# Reading the interface between a minibinder and a Nocardia DUF3846 protein

The target was a DUF3846 domain-containing protein from Nocardia. Its binding site spanned a helix and neighbouring loops, offering both nonpolar side chains and hydrogen-bond partners.

Target sequence: MHLPPHLPEHSFSLVIPPDGDMYPINLDPARALEQMYDHLDCRYVDVVRLTDRLDMWLDDEGMLRHWVNVPATSLAHLYGFTHQLYFGPVLLCSVDPDGNSIDLPAEIVGALRDRLRNATQQPYGNPNHT

Starting minibinder, 82 residues: MKKISTKKLKDDWYAVYPEDDEGKPYNFLPDDDDNTLEGEVFLIDLKNMEVYRAKAKIDEDDNITVIEKEKISLSEFNKLRR

The two are predicted to dock like this:
């Protein structure tokens, strides 16, 4: 999975649909939940806290309503969440000290890019992938 | 309308296949010589973010044996279940 080449240089949140055609949005803190319902096509949201500053929001009913999201599930695996599949579009965002969802700061985007780049560059012929 | 069944395999692999209304694999047919079903599953290698179309057998304990597999694109995979 690769991040889009033309992401904003300023802070943003990232929507990852199941097809991997991800796109940025900017969260309005006063309307973040409404934005989640719209972009995740859901009635109820749930959160996976990938790190203290990186949240993955998704449809709480995703397994019933959506197709498996291989890119999002692979991302969660990189952060140690290897025990389940995740379904439907997901939203990556950060959180402030008061628990509000906010856009990803640049350092978190950079860390995400590095982690995705390293994962996709594994040597040819890795013997443990069957 | 069709429900998806998922089965975790070893080493962060998953098998994914559609279920019929009775919770059984939609594309699997009984094997005449044993209590297994044979058919098509999709495999997900989460570590490498790779997906496969595969021929597999499922026994009565839900153990999956992959007979052969072919890598497919994520785009092709997503078209199969929309």
């Amino acid at each position: 999975m690769h991040l889009p080449p033309h992401l904003p240089e300023h802070s943003f949140s990232l929507v990852i649909p199941p097809d991997g055609d991800m796109y940025p949005i900017n969260l309005d803190p006063a309307r973040a939940l409404e934005q989640m319902y719209d972009h995740l096509d859901c009635r109820y949201v749930d959160v996976v806290r990938l790190t203290d500053r990186l949240d993955m929001w998704l449809d709480d009913e995703g397994m019933l309503r959506h197709w498996v999201n291989v890119p999002a599930t692979s991302l969660a695996h990189l952060y140690g969440f290897t025990h389940q599949l995740y379904f439907g579009p997901v939203l990556l965002c950060s959180v402030d000290p008061d628990g509000n969802s906010i856009d990803l700061p640049a350092e978190i985007v950079g860390a995400l890019r590095d982690r995705l780049r390293n994962a996709t560059q594994q040597p040819y012929g890795n013997p443990n992938h069957t | 309308m069709k429900k998806i069944s998922t089965k975790k395999l070893k080493d962060d692999w998953y098998a994914v296949y559609p279920e019929d209304d009775e919770g059984k694999p939609y594309n699997f047919l009984p094997d005449d010589d044993d209590n297994t079903l044979e058919g098509e599953v999709f495999l997900i290698d989460l570590k490498n973010m790779e997906v496969y179309r595969a021929k597999a057998k499922i026994d009565e304990d839900d153990n999956i044996t992959v007979i052969e597999k072919e890598k497919i694109s994520l785009s092709e995979f997503n078209k199969l279940r929309r």

At the start, binder F77 lay against target W67, V68 and V70, while binder L46 and M49 met the target helix around S74. Binder Y14 reached the target loop at H83, Q84 and L85.

Nothing here was measured; every structure and outcome was computed. Each mutant was built on the best design so far and compared with it, and only improvements were carried forward.

## The polar rim

In mutant 1, D12G and N48K were expected to leave affinity about intact. Binder D12 had hydrogen-bonded to target H77 and rested against H77 and T82, whereas glycine only grazed H77. Binder K48 brushed target Q122, and the pose shifted. The aspartate's bond seemed dispensable.

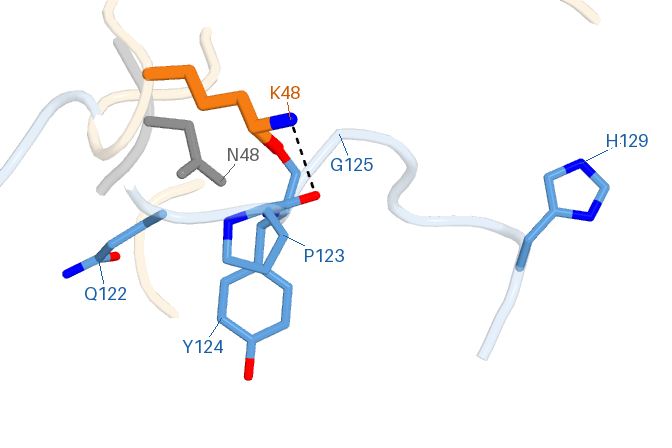
Binder edit N48K, with the old side chain gray, the new one orange, and target residues including Q122, Y124 and H129 blue. Dashes in these pictures mark polar contacts in a single prediction; the text goes by what most predictions agree on, which may be fewer bonds.

Carrying K47E and N78S, mutant 2 was essentially unchanged in predicted binding. Binder N78 had hydrogen-bonded to the backbone of target P18; serine touched target D19 instead. The pose moved, loosening contacts with target Q84 and V68. Binder position 47 only skimmed the target with either charge, perhaps explaining why reversal was tolerated.

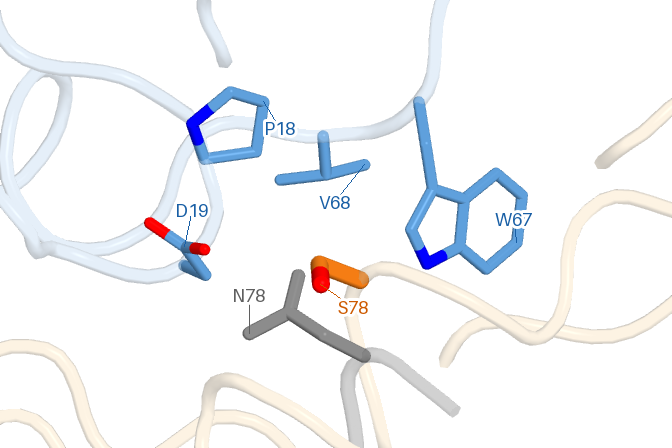
Binder edit N78S beside target P18, D19, W67 and V68.

## The target's H83–L85 loop and nearby helix

After Y14I and D45H in mutant 3, predicted affinity was lower. Binder Y14 had hydrogen-bonded to the backbone of target H83 and Q84 and covered Q84 and L85, while binder D45 had no stable contact. The mutant could not be placed reliably, so loss of the aromatic side chain was only a plausible cause.

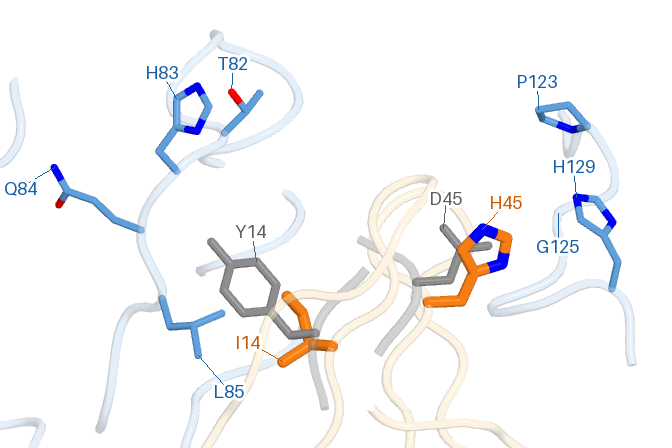
Binder edits Y14I and D45H with target residues including H83, Q84, L85 and H129.

For mutant 4, Y14W with M49T, the affinity prediction was a large improvement over the best design so far. Binder W14 gave up tyrosine's hydrogen bonds but lay across target H83, Q84 and L85. Binder M49 had touched target M1, P71 and S74; threonine sat against V70 and S74 and hydrogen-bonded to S74.

A broader ring may have covered the loop better, while threonine offered a methyl group for nonpolar surface and a hydroxyl for the serine. Their contributions could not be separated. Both edits were carried forward.

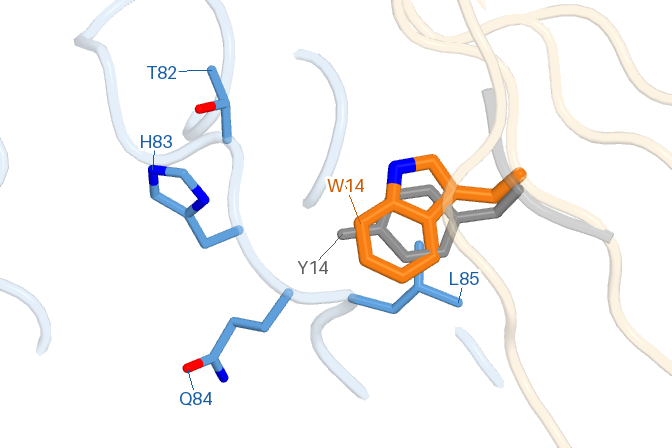
Binder edit Y14W beside target T82, H83, Q84 and L85.

Modelled binding after W14V, V51W and L74D in mutant 5 was far weaker. No trustworthy pose emerged. Beforehand, binder W14 had covered the target loop, V51 had met target V70, and L74 had met target V70 and P71. Lost coverage, crowding by tryptophan, or a charge against nonpolar surface could each have contributed.

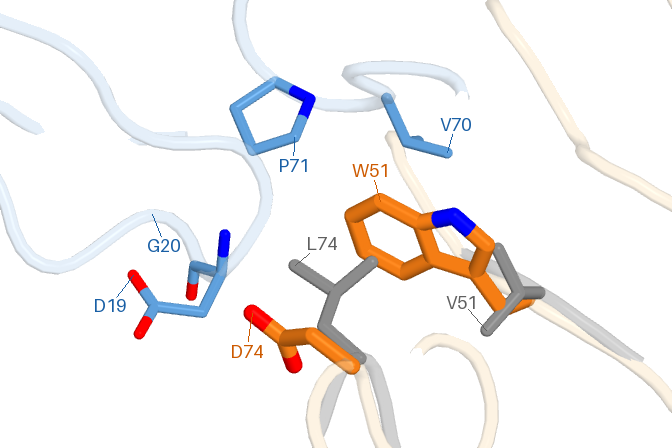
Binder edits L74D and V51W, laid onto the earlier design's pose, near target D19, G20, V70 and P71.

## The patch around target W67

In mutant 6, D12G and F77E were expected to lower affinity. Binder F77 had nestled against target W67, V68 and V70, its backbone hydrogen-bonding to W67; glutamate hardly reached them. Binder G12 lost contact with target H77. Since D12G had been tolerated earlier, a carboxylate facing this hydrophobic patch was the likelier problem.

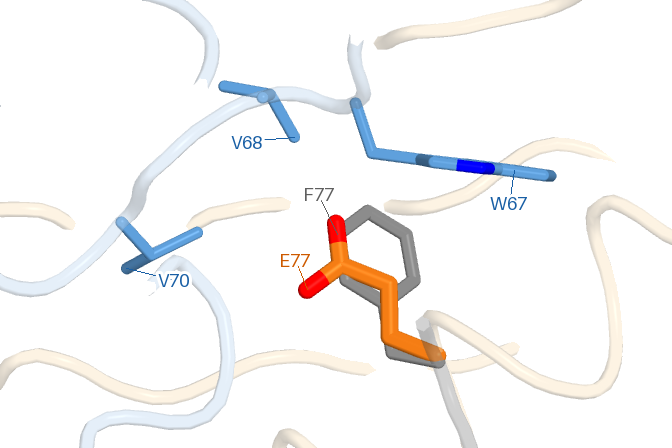
Binder edit F77E beside target W67, V68 and V70.

Carrying T6L, K8Y and F77W, mutant 7 was severely impaired in predicted binding. Binder T6 had touched target L85, K8 had hydrogen-bonded to the backbone of target T82, and F77 had occupied the hydrophobic patch. All the replacements were bulkier, suggesting crowding, but there was no dependable pose to support this.

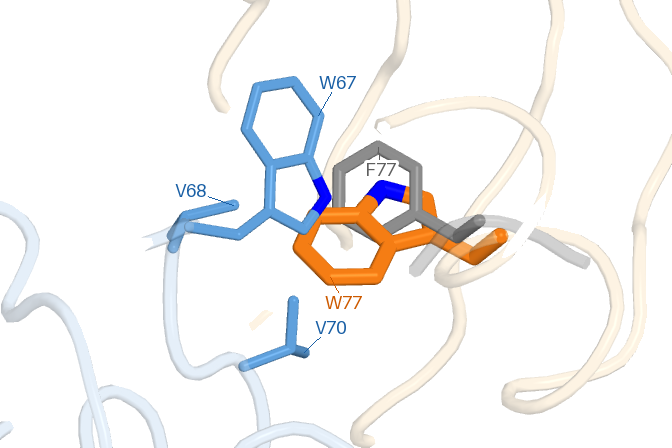
Binder edit F77W, laid onto the earlier design's pose, with target W67, V68 and V70.

## Target S74 and the surrounding loops

After D12S, V16M and T49F in mutant 8, computed affinity was much lower. Binder F49 touched target S74 and A119 but lacked threonine's hydrogen bond and V70 contact, and binder V51 also left V70. Binder S12 lost target H77. Binder M16 reached target W67, V68 and L85, where valine had only grazed L85, so new contacts alone did not guarantee a better prediction.

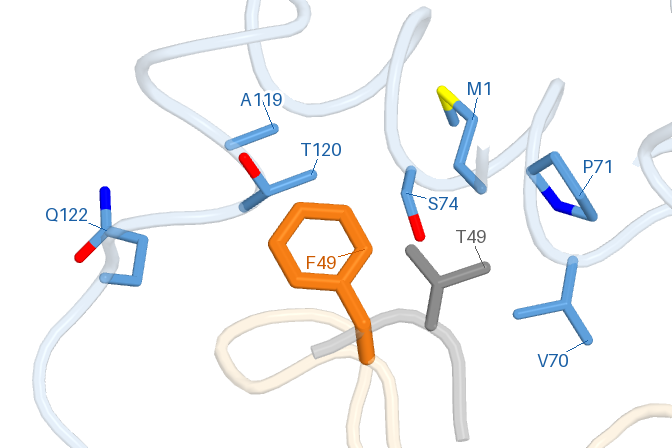
Binder edit T49F with target residues including V70, P71, S74 and A119.

For mutant 9, I44V with T49S, the affinity prediction was a decline from the best design so far. Each edit removed a methyl group. Binder V44 kept target V70 but lost V68, while binder S49 kept the hydrogen bond to target S74 but lost the close fit against V70 and S74. This suggested that nonpolar fit mattered alongside the hydroxyl, though either edit could have been responsible.

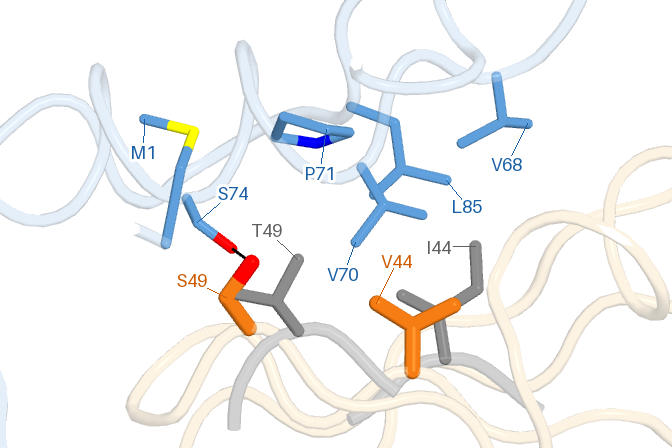
Binder edits T49S and I44V with target residues including V68, V70 and S74.

Predicted binding after W14L and N78M in mutant 10 was far weaker. Binder L14 retained only a glancing contact with target L85 in place of tryptophan's broad coverage. Binder M78 touched target P18, D19 and W67 but could not replace asparagine's hydrogen bond to P18. The pose shifted, and binder F77 lost its backbone bond to target W67. As in mutants 3 and 5, removing the ring at binder position 14 accompanied a decline.

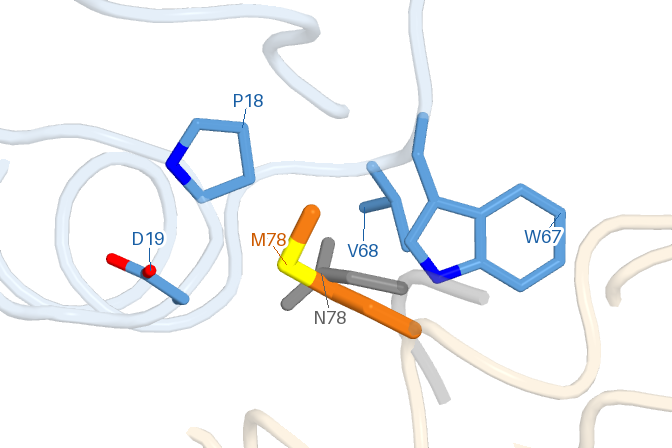
Binder edit N78M beside target P18, D19, W67 and V68.

In mutant 11, A15L and L46F were expected to leave affinity roughly intact. Binder position 15 made no lasting contact either way. Binder F46 kept leucine's contacts with target T73 and S74 and added V70, H77 and L85. Losses elsewhere, at target V68 and W67, may have offset the larger footprint. Neither edit was kept.

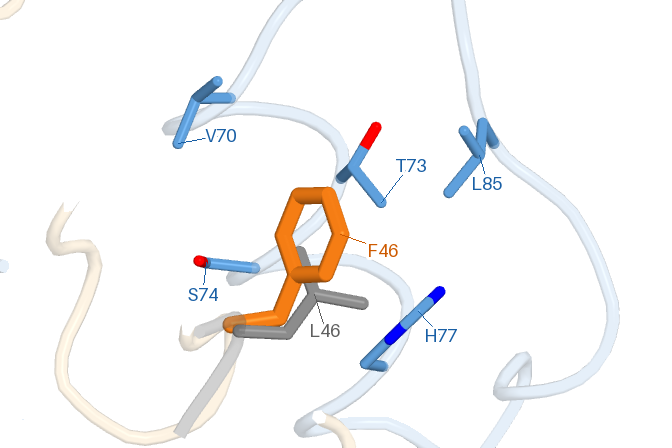
Binder edit L46F with target V70, T73, S74, H77 and L85.

## The periphery and target H77

Carrying binder edits P18L, K69E and L80F, mutant 12 was improved in predicted binding. None of the new side chains steadily touched the target, and of the old ones only L80 had brushed target W67. Elsewhere, binder V16 gained target W67 and V68, while binder I44 lost V68. Contacts at the edited positions did not explain the gain; an adjustment within the binder's fold was possible. All three edits were kept.

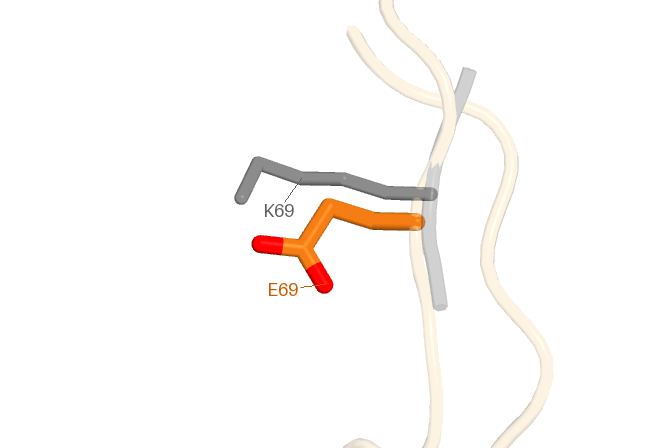
Binder edit K69E, with no target residue close enough to be drawn.

After binder edits D12G and S73T in mutant 13, predicted affinity was higher. Glycine again gave up the hydrogen bond to target H77, but now binder D11 supplied one and binder K47 settled against H77. Binder position 73 stayed off the interface. Glycine's flexibility may have helped the loop rearrange in this background, although it had brought no gain in earlier combinations and S73T could have contributed. Both edits were carried forward.

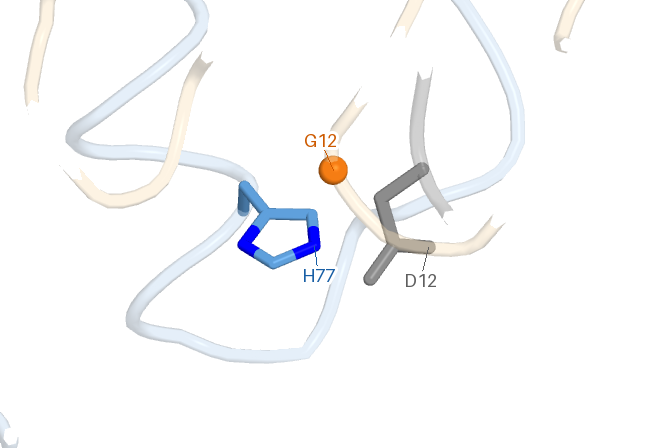
Binder edit D12G beside target H77.

## The binder helix facing target W67

For mutant 14, F77R with R81W, the affinity prediction was a decline. Both positions still touched target W67, but binder R77 lacked phenylalanine's backbone bond to it and the contacts with target V68 and V70. Binder D11 and K47 also let go of target H77. As with glutamate, a charged residue appeared ill suited to binder position 77.

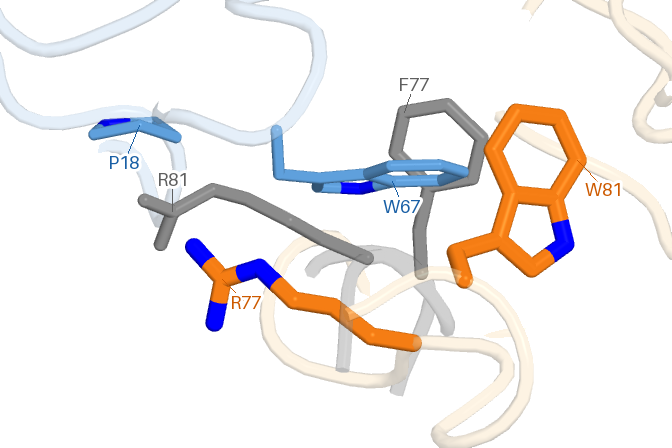
Binder edits F77R and R81W near target P18 and W67, with the old binder laid onto the new pose.

Modelled binding after K8N and F77L in mutant 15 was about the same. Binder N8 lost lysine's hydrogen bond to the backbone of target T82. Binder L77 no longer reached target V68 or V70, yet kept both the packing and the backbone bond with W67. This suggested that W67 was the position's most important partner. The best design so far retained K8 and F77.

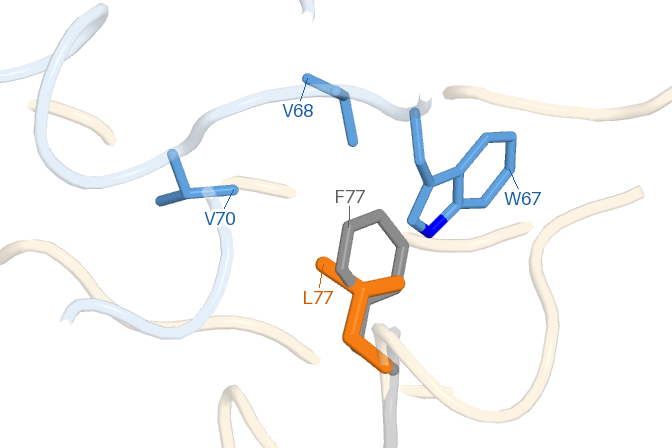
Binder edit F77L beside target W67, V68 and V70.

In mutant 16, D11H and F77I were expected to lower affinity sharply. Binder H11 touched target T130 instead of bonding to H77. Binder I77 kept the backbone bond to target W67 but no longer rested against W67, V68 or V70. Isoleucine branches closer to the backbone than leucine, so shape may have mattered as well as hydrophobicity, although D11H could have shared the blame.

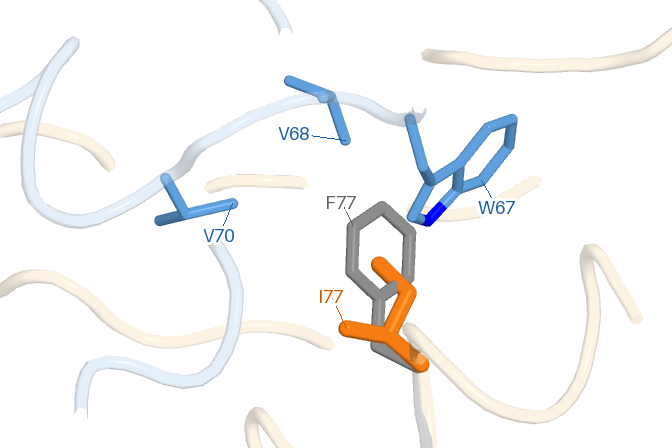
Binder edit F77I beside target W67, V68 and V70.

## The target's C-terminal tail

Carrying K47H, V66T and R81V, mutant 17 was about unchanged in predicted binding. Binder position 47 traded target H77 for Y124, and T66 only skimmed target N128, which valine had pressed against. Binder V81 touched target W67 as arginine had, suggesting that this contact needed no positive charge.

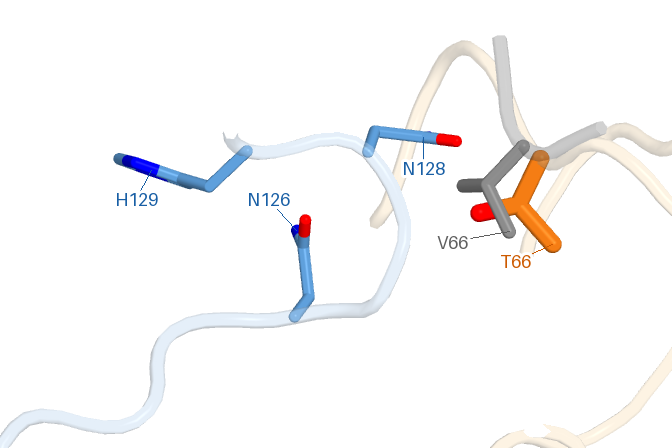
Binder edit V66T beside target N126, N128 and H129.

After K10A and L43K in mutant 18, computed affinity was about the same. Binder A10 preserved lysine's contact with target P127. Binder K43 hydrogen-bonded to target N126 and the backbone of P127, where leucine had no stable partner. Such bonds compete with water, which may explain the lack of gain.

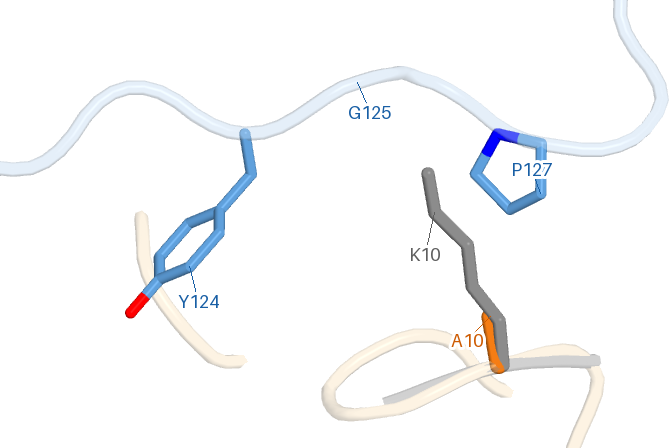
Binder edit K10A beside target Y124, G125 and P127.

## The whole interface

The overall best was mutant 13, carrying binder edits D12G, Y14W, P18L, M49T, K69E, S73T and L80F. It was predicted to bind far better than the starting design, with a confidently modelled interface.

Final sequence: MKKISTKKLKDGWWAVYLEDDEGKPYNFLPDDDDNTLEGEVFLIDLKNTEVYRAKAKIDEDDNITVIEEEKITLSEFNKFRR

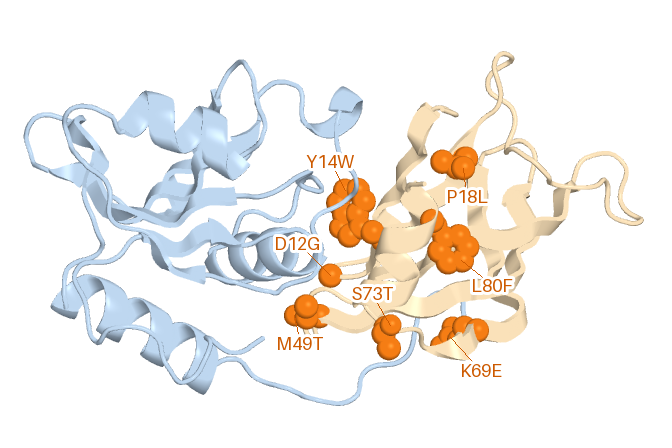
The whole final complex, with the target pale blue, the binder pale orange, and side chains that differ from the start as orange spheres.

Because edits always came in groups, preferences at single positions remained inferences. The predictions favored an interface carried by binder positions 14, 49 and 77. These called for a broad aromatic ring at 14 over target H83–L85, a threonine at 49 that both fitted against target V70 and bonded to S74, and phenylalanine or leucine at 77 against target W67. Nonpolar binder residues I44, L46, V51 and L74 supported this core, with hydrogen bonds from binder D11 to target H77 and binder N78 to target P18 at its edges.

Extra bonds to the target's tail brought no evident predicted benefit. The predictions favored avoiding smaller aliphatic residues at binder position 14, phenylalanine or serine at 49, and charged residues, isoleucine or tryptophan at 77.